Designing a minibinder for a rust transferred protein

How can a small helical protein grip a surface that mixes oily side chains with charged ones? The site considered here, on the rust transferred protein of Pucciniales, sets leucines and a tyrosine among arginines, lysines and an aspartate. A binder must cover the nonpolar parts while offering the polar groups partners that can compete with water.

Target sequence: MLSSKFFLTFGAFVSLAFPAITAETSPDVITSISMKSFAPKNLVRHYQIGRDGQRVNVMVYSTSDSLARRAEPNPNNTAPGTIKLDLTPARCTSKVCYPGAFNPPDEADCIRIIDAQLYNSTGSLNAKPGEQILVYTGTCAVIFQNPSHASGFTLQYNWASLGLIVQALLRKCFHRENQSIGGVCKFKHYLGYTFTDVLISLQRVY

Starting binder, 78 residues: SDEVYKILKILVEVLDYIDDDDDVEERLANIILALIEKGNLELAEKIVKKILKKGDKEAIKELAKKIVKEIEELEKEQ

Predicted complex (target, then binder):
């Protein structure tokens, strides 16, 4: 009996794992955001936040999905993105660390992003439907995602509030023994609205 | 502003001590952010410094829970 092969054969007890995995984990499988969505042709805005000498880049990408936009109802039967919703008081409902065999981002780079976000305490991001907002320095990326199928709102979110969420992800996902490559926090409900795939991601940049 | 940034850095340090209680973490953060929005920076700073000065994780958590509960009760009475 080979120990590794025997454990793989009986590991997770196939019948026990199948009911839990197939029923709940398929729609909840957590993967990092693909960097391919950040192609230069999709860049629509670029600016900086933070204090002088410590600024970080904010890059806004649009990956318009005309089929998804046409299929998604907006909240008031108006053109997508016409209505702005301030999501700042909302809290994303869960923090989940990415599983991975890859190196995490350098913690210092992520702290530089958090600091810049906290410094911009009176400012906010604005994400139209289909936009992803990338805050990036060194090895670290913070992503705010507003997919076109999510809600039809242009979402506003305060930079300091984002910084607090990113700090929580950093602490939860970098201090575990099994080291993760980052983590995600999803918004689901706020003010009676439901969101699909509106999230904050903390992950490594390649 | 630099004053708001300094308060938020202290808040981050406090929240790192209570990272095992997402509910208290969120409620405390919302209270401090609301005080900052209203311009009551002196009270916001006093709260986060008072909590952090406890120095012990369990004492920080207990004081944070107490302060959150007290402030929320005062807001309900208005």
């Amino acid at each position: 009996m080979l120990s590794s092969k025997f454990f793989l054969t009986f590991g997770a007890f196939v019948s026990l794992a199948f009911p839990a995995i197939t029923a709940e984990t398929s729609p909840d499988v957590i993967t990092s955001i693909s960097m391919k969505s950040f192609a230069p042709k999709n860049l629509v805005r670029h600016y900086q936040i933070g204090r002088d000498g410590q600024r970080v880049n904010v890059m806004v990408y649009s990956t318009s999905d005309s089929l998804a936009r046409r299929a998604e109802p907006n909240p008031n039967n108006t053109a997508p993105g016409t209505i702005k919703l301030d999501l700042t008081p909302a809290r994303c409902t869960s923090k989940v660390c990415y599983p991975g065999a890859f190196n995490p981002p350098d913690e210092a780079d992520c702290i530089r992003i958090i600091d810049a976000q906290l410094y911009n305490s009176t400012g906010s991001l604005n994400a139209k439907p289909g936009e992803q907002i990338l805050v990036y320095t060194g090895t670290c990326a913070v992503i705010f995602q507003n997919p076109s199928h999510a809600s039809g709102f242009t979402l506003q979110y305060n930079w300091a509030s984002l910084g607090l969420i990113v700090q929580a992800l950093l602490r939860k996902c970098f201090h575990r023994e099994n080291q993760s490559i980052g983590g995600v926090c999803k918004f689901k409900h706020y003010l009676g609205y439901t969101f699909t795939d509106v999230l904050i991601s903390l992950q490594r940049v390649y | 502003s630099d004053e708001v940034y300094k308060i938020l850095k202290i808040l981050v340090e406090v929240l790192d001590y209570i990272d095992d209680d997402d509910d208290v973490e969120e409620r405390l953060a919302n209270i401090i952010l609301a005080l900052i929005e209203k311009g009551n920076l002196e009270l916001a700073e006093k709260i986060v410094k008072k909590i952090l000065k406890k120095g012990d994780k369990e004492a920080i958590k207990e004081l944070a829970k107490k302060i959150v509960k007290e402030i929320e009760e005062l807001e309900k009475e208005q």

All structures and binding outcomes here are computed rather than measured.

At the start, binder helix 1 lays Tyr5, Leu8, Leu11 and Val12 against the target's Leu118, Tyr119, Leu164 and Gln167, and helix 2 adds Leu33. Salt bridges surround this patch. Each new design is made from the best so far, called the working design, and compared with it. Mutations always refer to the binder.

Is K9I predicted to improve on the working design?

Result: No, it is a predicted step backward. Lys9 in helix 1 forms a salt bridge with the target's Asp115, whereas isoleucine only grazes Asp115 and Leu118. The bridge from binder Glu26 to target Arg91 also disappears. So little nonpolar contact probably cannot repay the lost charge pairing.

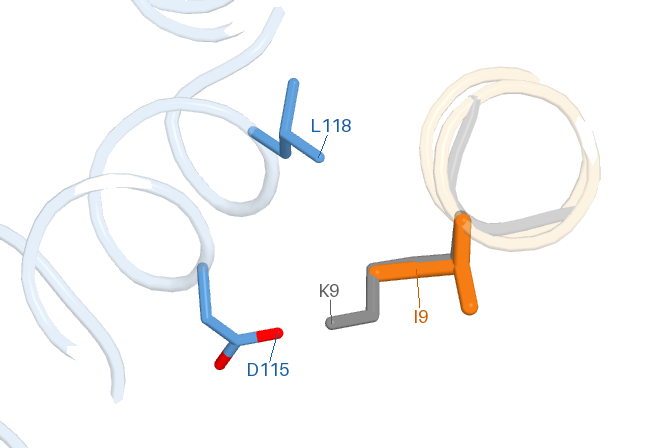
K9I near target Asp115 and Leu118, with the old binder laid onto the new pose, the old side chain gray, the new one orange and target residues blue. Here and below, any dashes link polar atoms that lie close in one sampled model; the description keeps to bonds found in a majority of the models.

Is L15Q expected to bind the target worse?

Result: No, about equally in the prediction. Leu15 in helix 1 only brushes target Leu164. Glutamine hydrogen-bonds to target Arg171, while binder Glu26 stops packing against target Arg91. The gain and loss may offset each other.

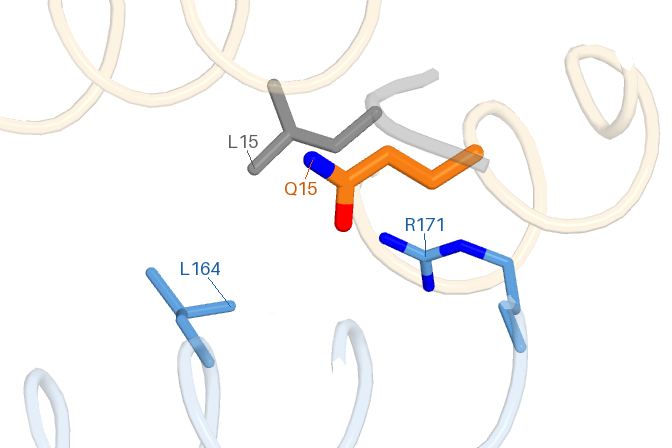
L15Q beside target Leu164 and Arg171.

Is it correct to say that E13K outperforms the working design in modelled binding?

Result: Incorrect; performance is on par. Neither glutamate nor lysine at this helix 1 position keeps a lasting contact with the target, which probably explains why reversing the charge is tolerated. Elsewhere, binder Asp19 settles against target Arg171, and binder Tyr5 loses its packing on target Asp115.

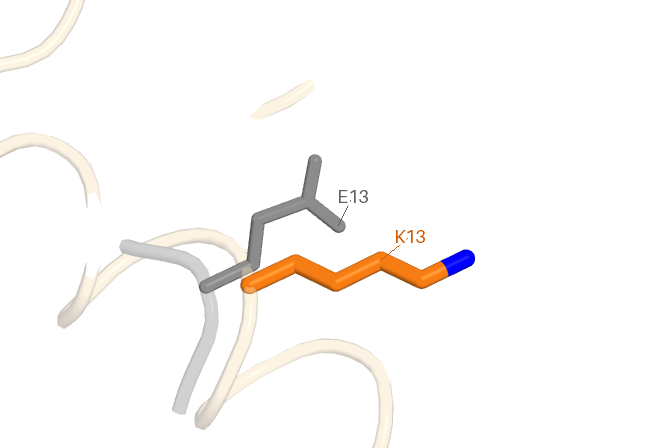
E13K, with no target residue close enough to be drawn.

Is L15I predicted to strengthen or weaken binding?

Result: Neither; predicted binding stays about the same. Isoleucine nestles against the target's Leu164 and Ala168, going beyond leucine's light touch on Leu164. The extra packing brings no clear benefit, so the working design keeps Leu15.

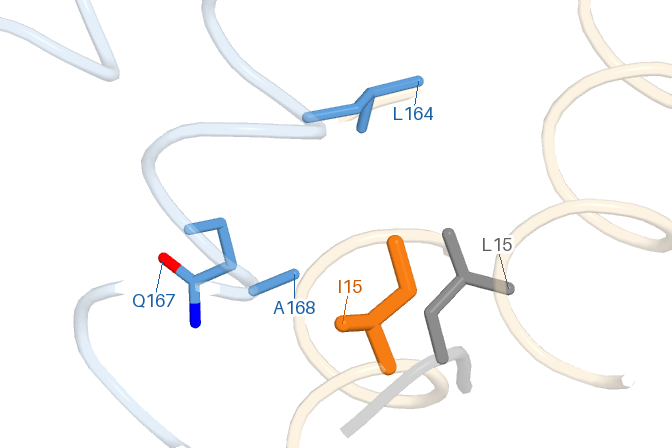
L15I among target Leu164, Gln167 and Ala168.

True or false: D16N is predicted to bind less tightly than the working design.

Result: False; it is predicted to bind more tightly. Asp16 in helix 1 hydrogen-bonds to target Gln167 and forms a salt bridge with target Arg171. Asparagine hydrogen-bonds to both and still rests against the arginine. The binder's Asp19 also gains a backbone hydrogen bond with target Arg176, and its Asp22 a salt bridge to the same residue. A neutral amide may help because it keeps polar contacts while costing less to strip of water. D16N is carried forward.

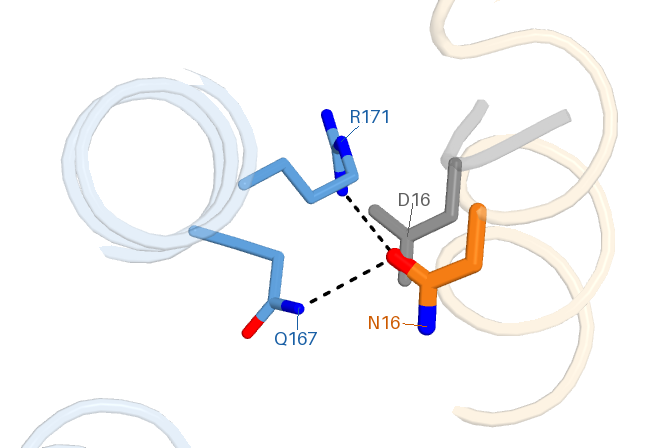
D16N beside target Gln167 and Arg171.

Would V4A+D22E be a predicted improvement on the working design?

Result: Yes, the prediction improves. In helix 1, Val4 packs against target Ser121, which alanine hardly reaches. In helix 2, replacing Asp22 with the longer glutamate moves the salt bridge from target Arg176 to Lys172. Binder Leu33 also gains contact with target Ala160. The helices may sit more comfortably, but neither mutation can be credited alone. Both are carried forward.

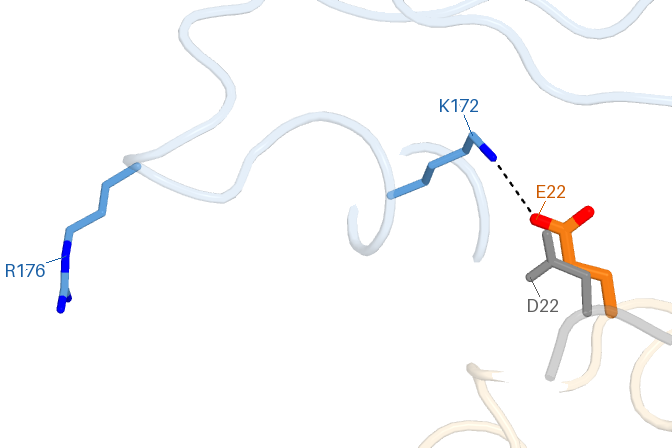
D22E with target Lys172 and Arg176.

Is L15Q, made in this updated working design, expected to bind worse?

Result: No, it is expected to bind better. Leucine and glutamine both make only glancing contact with the target's Leu164 and Arg171, so the contacts do not explain the gain. The same mutation made little difference earlier, suggesting that its value depends on the surrounding sequence. L15Q joins the working design.

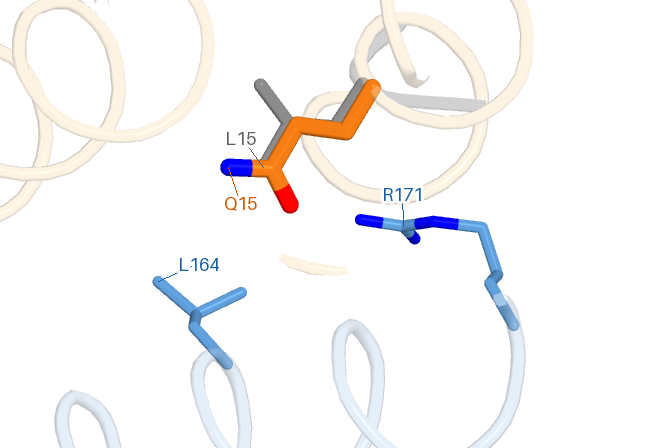
L15Q in the updated binder, near target Leu164 and Arg171.

Is it correct that A4V+N16D outperforms the working design in computed binding?

Result: Incorrect; it underperforms by a wide margin. Both positions return to their starting residues. Valine, like alanine, only skims target Ser121, while Asp16 replaces asparagine's hydrogen bond to target Arg171 with a salt bridge. The loss agrees with the earlier preference for Asn16, although this pair cannot separate the two effects. A salt bridge need not beat a neutral hydrogen bond.

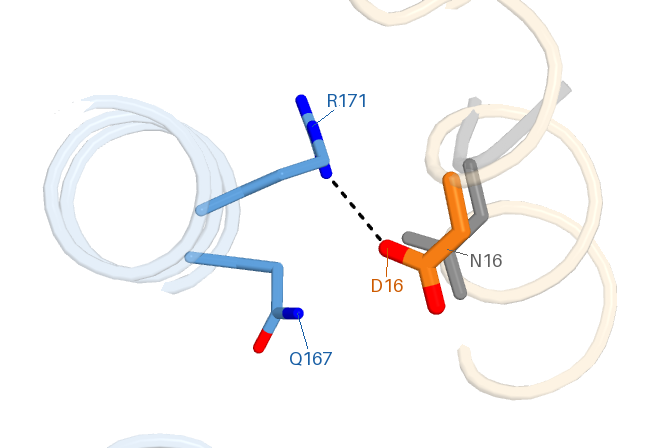
N16D beside target Gln167 and Arg171.

Does the prediction have D23K strengthening or weakening binding?

Result: It is predicted to weaken it. Asp23 in helix 2 forms a salt bridge with target Arg91, which lysine scarcely contacts. The bridge from binder Glu22 to target Lys172 goes too. Bringing positive charge toward an arginine, and removing its partner, is the likely cost.

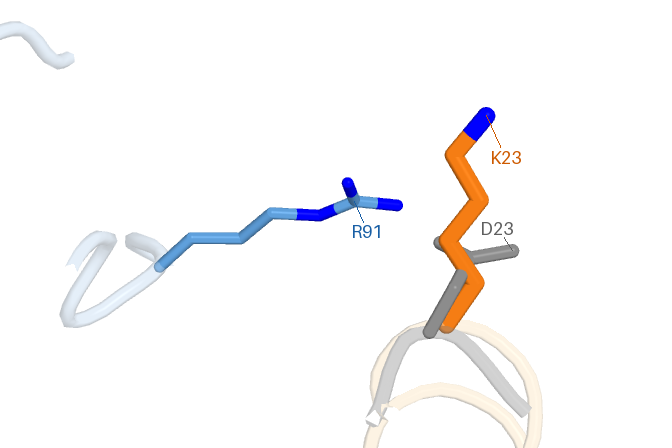
D23K near target Arg91.

True or false: L33Y is modelled to bind less tightly than the working design.

Result: True, and much less tightly. Leu33 in helix 2 fits against the target's Ser161 and Leu164, while tyrosine lies against Thr88 and Asn158 instead. Salt bridges from binder Asp2 to target Arg51 and from binder Glu25 to target Arg171 are lost. The ring seems too large for leucine's place and may disturb the wider interface.

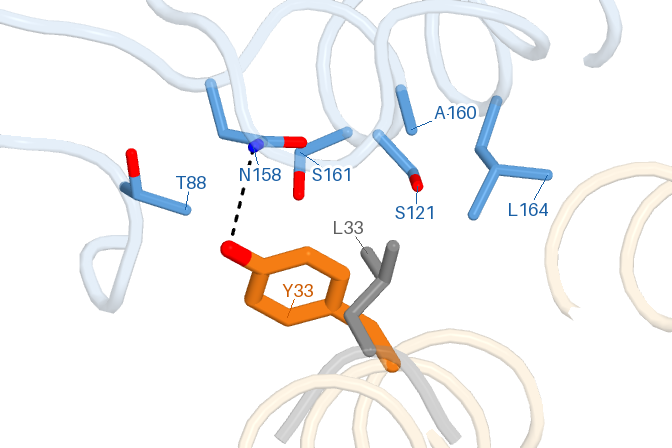
L33Y among target Thr88, Asn158, Ser161 and Leu164.

Is N30T an improvement on the working design, according to the prediction?

Result: No, the two are roughly equal. Asn30 in helix 2 lightly touches the target's Pro89 and Arg91, and threonine holds no consistent contact. There is apparently little to lose here.

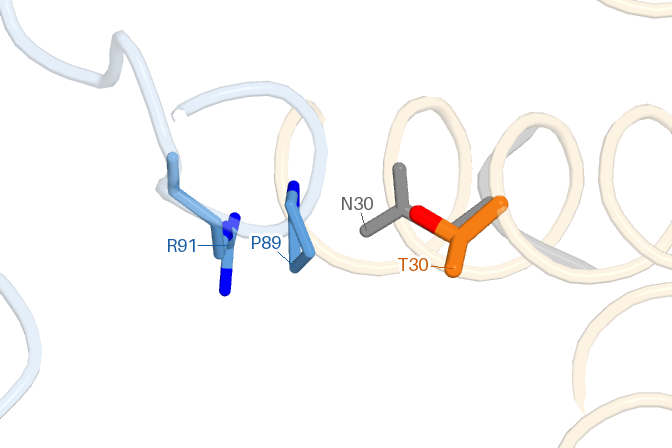
N30T near target Pro89 and Arg91.

Is N30Q predicted to bind the target worse?

Result: No, about equally well. The longer amide turns asparagine's faint contact into a hydrogen bond with the backbone of target Pro89. That bond may merely replace one with water. Asn30 stays.

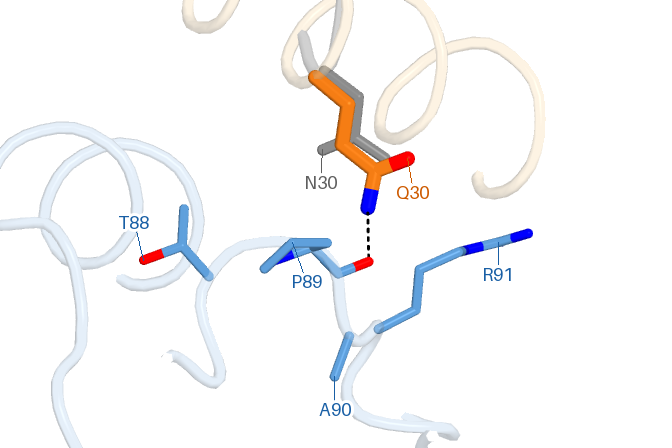
N30Q beside target Thr88, Pro89, Ala90 and Arg91.

Is it correct to expect A4G to outperform the working design?

Result: Incorrect; predicted binding is on par. Alanine and glycine both lie at the very edge of contact with target Ser121, so the methyl group seems to add little. Ala4 stays.

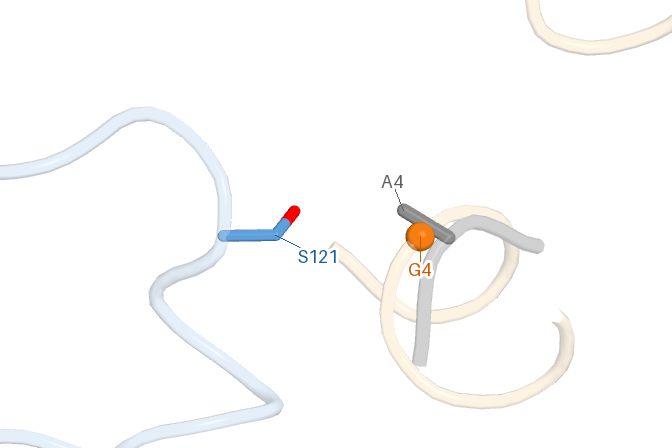
A4G near target Ser121.

Should E25D strengthen or weaken predicted binding?

Result: It is predicted to weaken it. Glutamate and aspartate at this helix 2 position both form a salt bridge with target Arg171, so the contacts alone do not account for the drop. Aspartate's shorter reach or its lower helix propensity could be responsible.

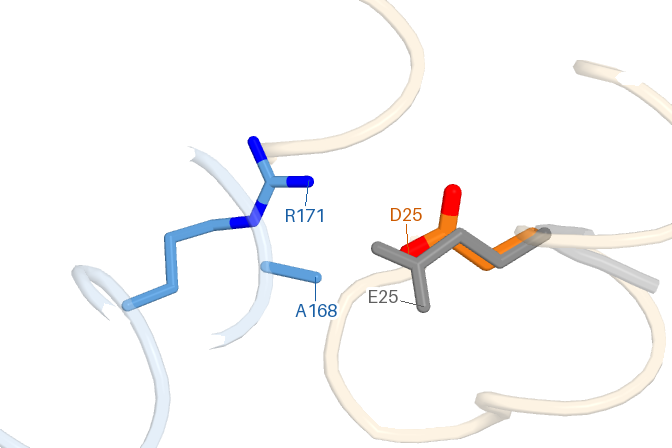
E25D beside target Ala168 and Arg171.

True or false: L33W is expected to bind less tightly than the working design.

Result: True, predicted binding is far weaker. Tryptophan exchanges leucine's contacts with target Ser161 and Leu164 for Asn158 and Ala160. In helix 1, the binder's Ser1, Tyr5 and Leu8 gain contacts with the target's Ser121, Arg51 and Leu164, respectively, but binder Asp2 loses its bridge to Arg51. As with tyrosine, a bulky ring appears to push the binder into a poorer fit.

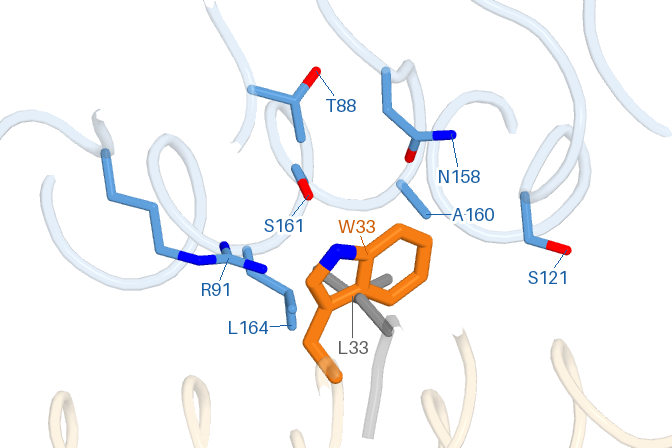
L33W among target Asn158, Ala160, Ser161 and Leu164.

The best design overall carries V4A+L15Q+N16 in place of Asp16+D22E, or in short V4A+L15Q+D16N+D22E. Its predicted binding is far better than that of the starting binder, and its interface is modelled with confidence.

Final binder: SDEAYKILKILVEVQNYIDDDEDVEERLANIILALIEKGNLELAEKIVKKILKKGDKEAIKELAKKIVKEIEELEKEQ

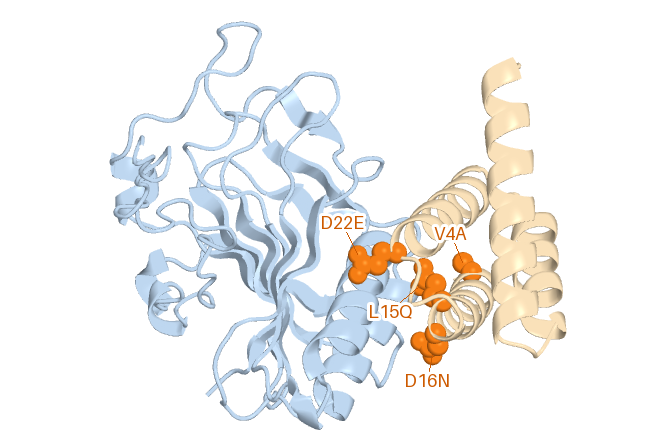
The final complex, with the target pale blue, the binder pale orange and side chains that differ from the start shown as orange spheres.

What does this target want from a binder? The predictions favor a snug nonpolar center. Binder Tyr5 and Leu8 cover target Leu118, Leu11 meets target Leu164, and Val12 meets target Gln167, though these roles rest on modelled contacts alone. At binder position 33, leucine against target Ser161 and Leu164 is strongly favored over tyrosine or tryptophan.

Around that center, the predictions favor matched charges: binder Lys9 for target Asp115, Asp23 for target Arg91, and Glu25, rather than aspartate, for target Arg171. The binder's Asp2, Glu22 and Glu26 also pair with the target's Arg51, Lys172 and Lys95. Neutral amides are preferred at binder position 16 and, in the later background, at 15. Positions 13 and 30 tolerate the substitutions tried, and position 4 accepts alanine or glycine. The changes to avoid, by these predictions, are large rings at 33, a return to aspartate at 16, and removal of the complementary charges at 9 and 23.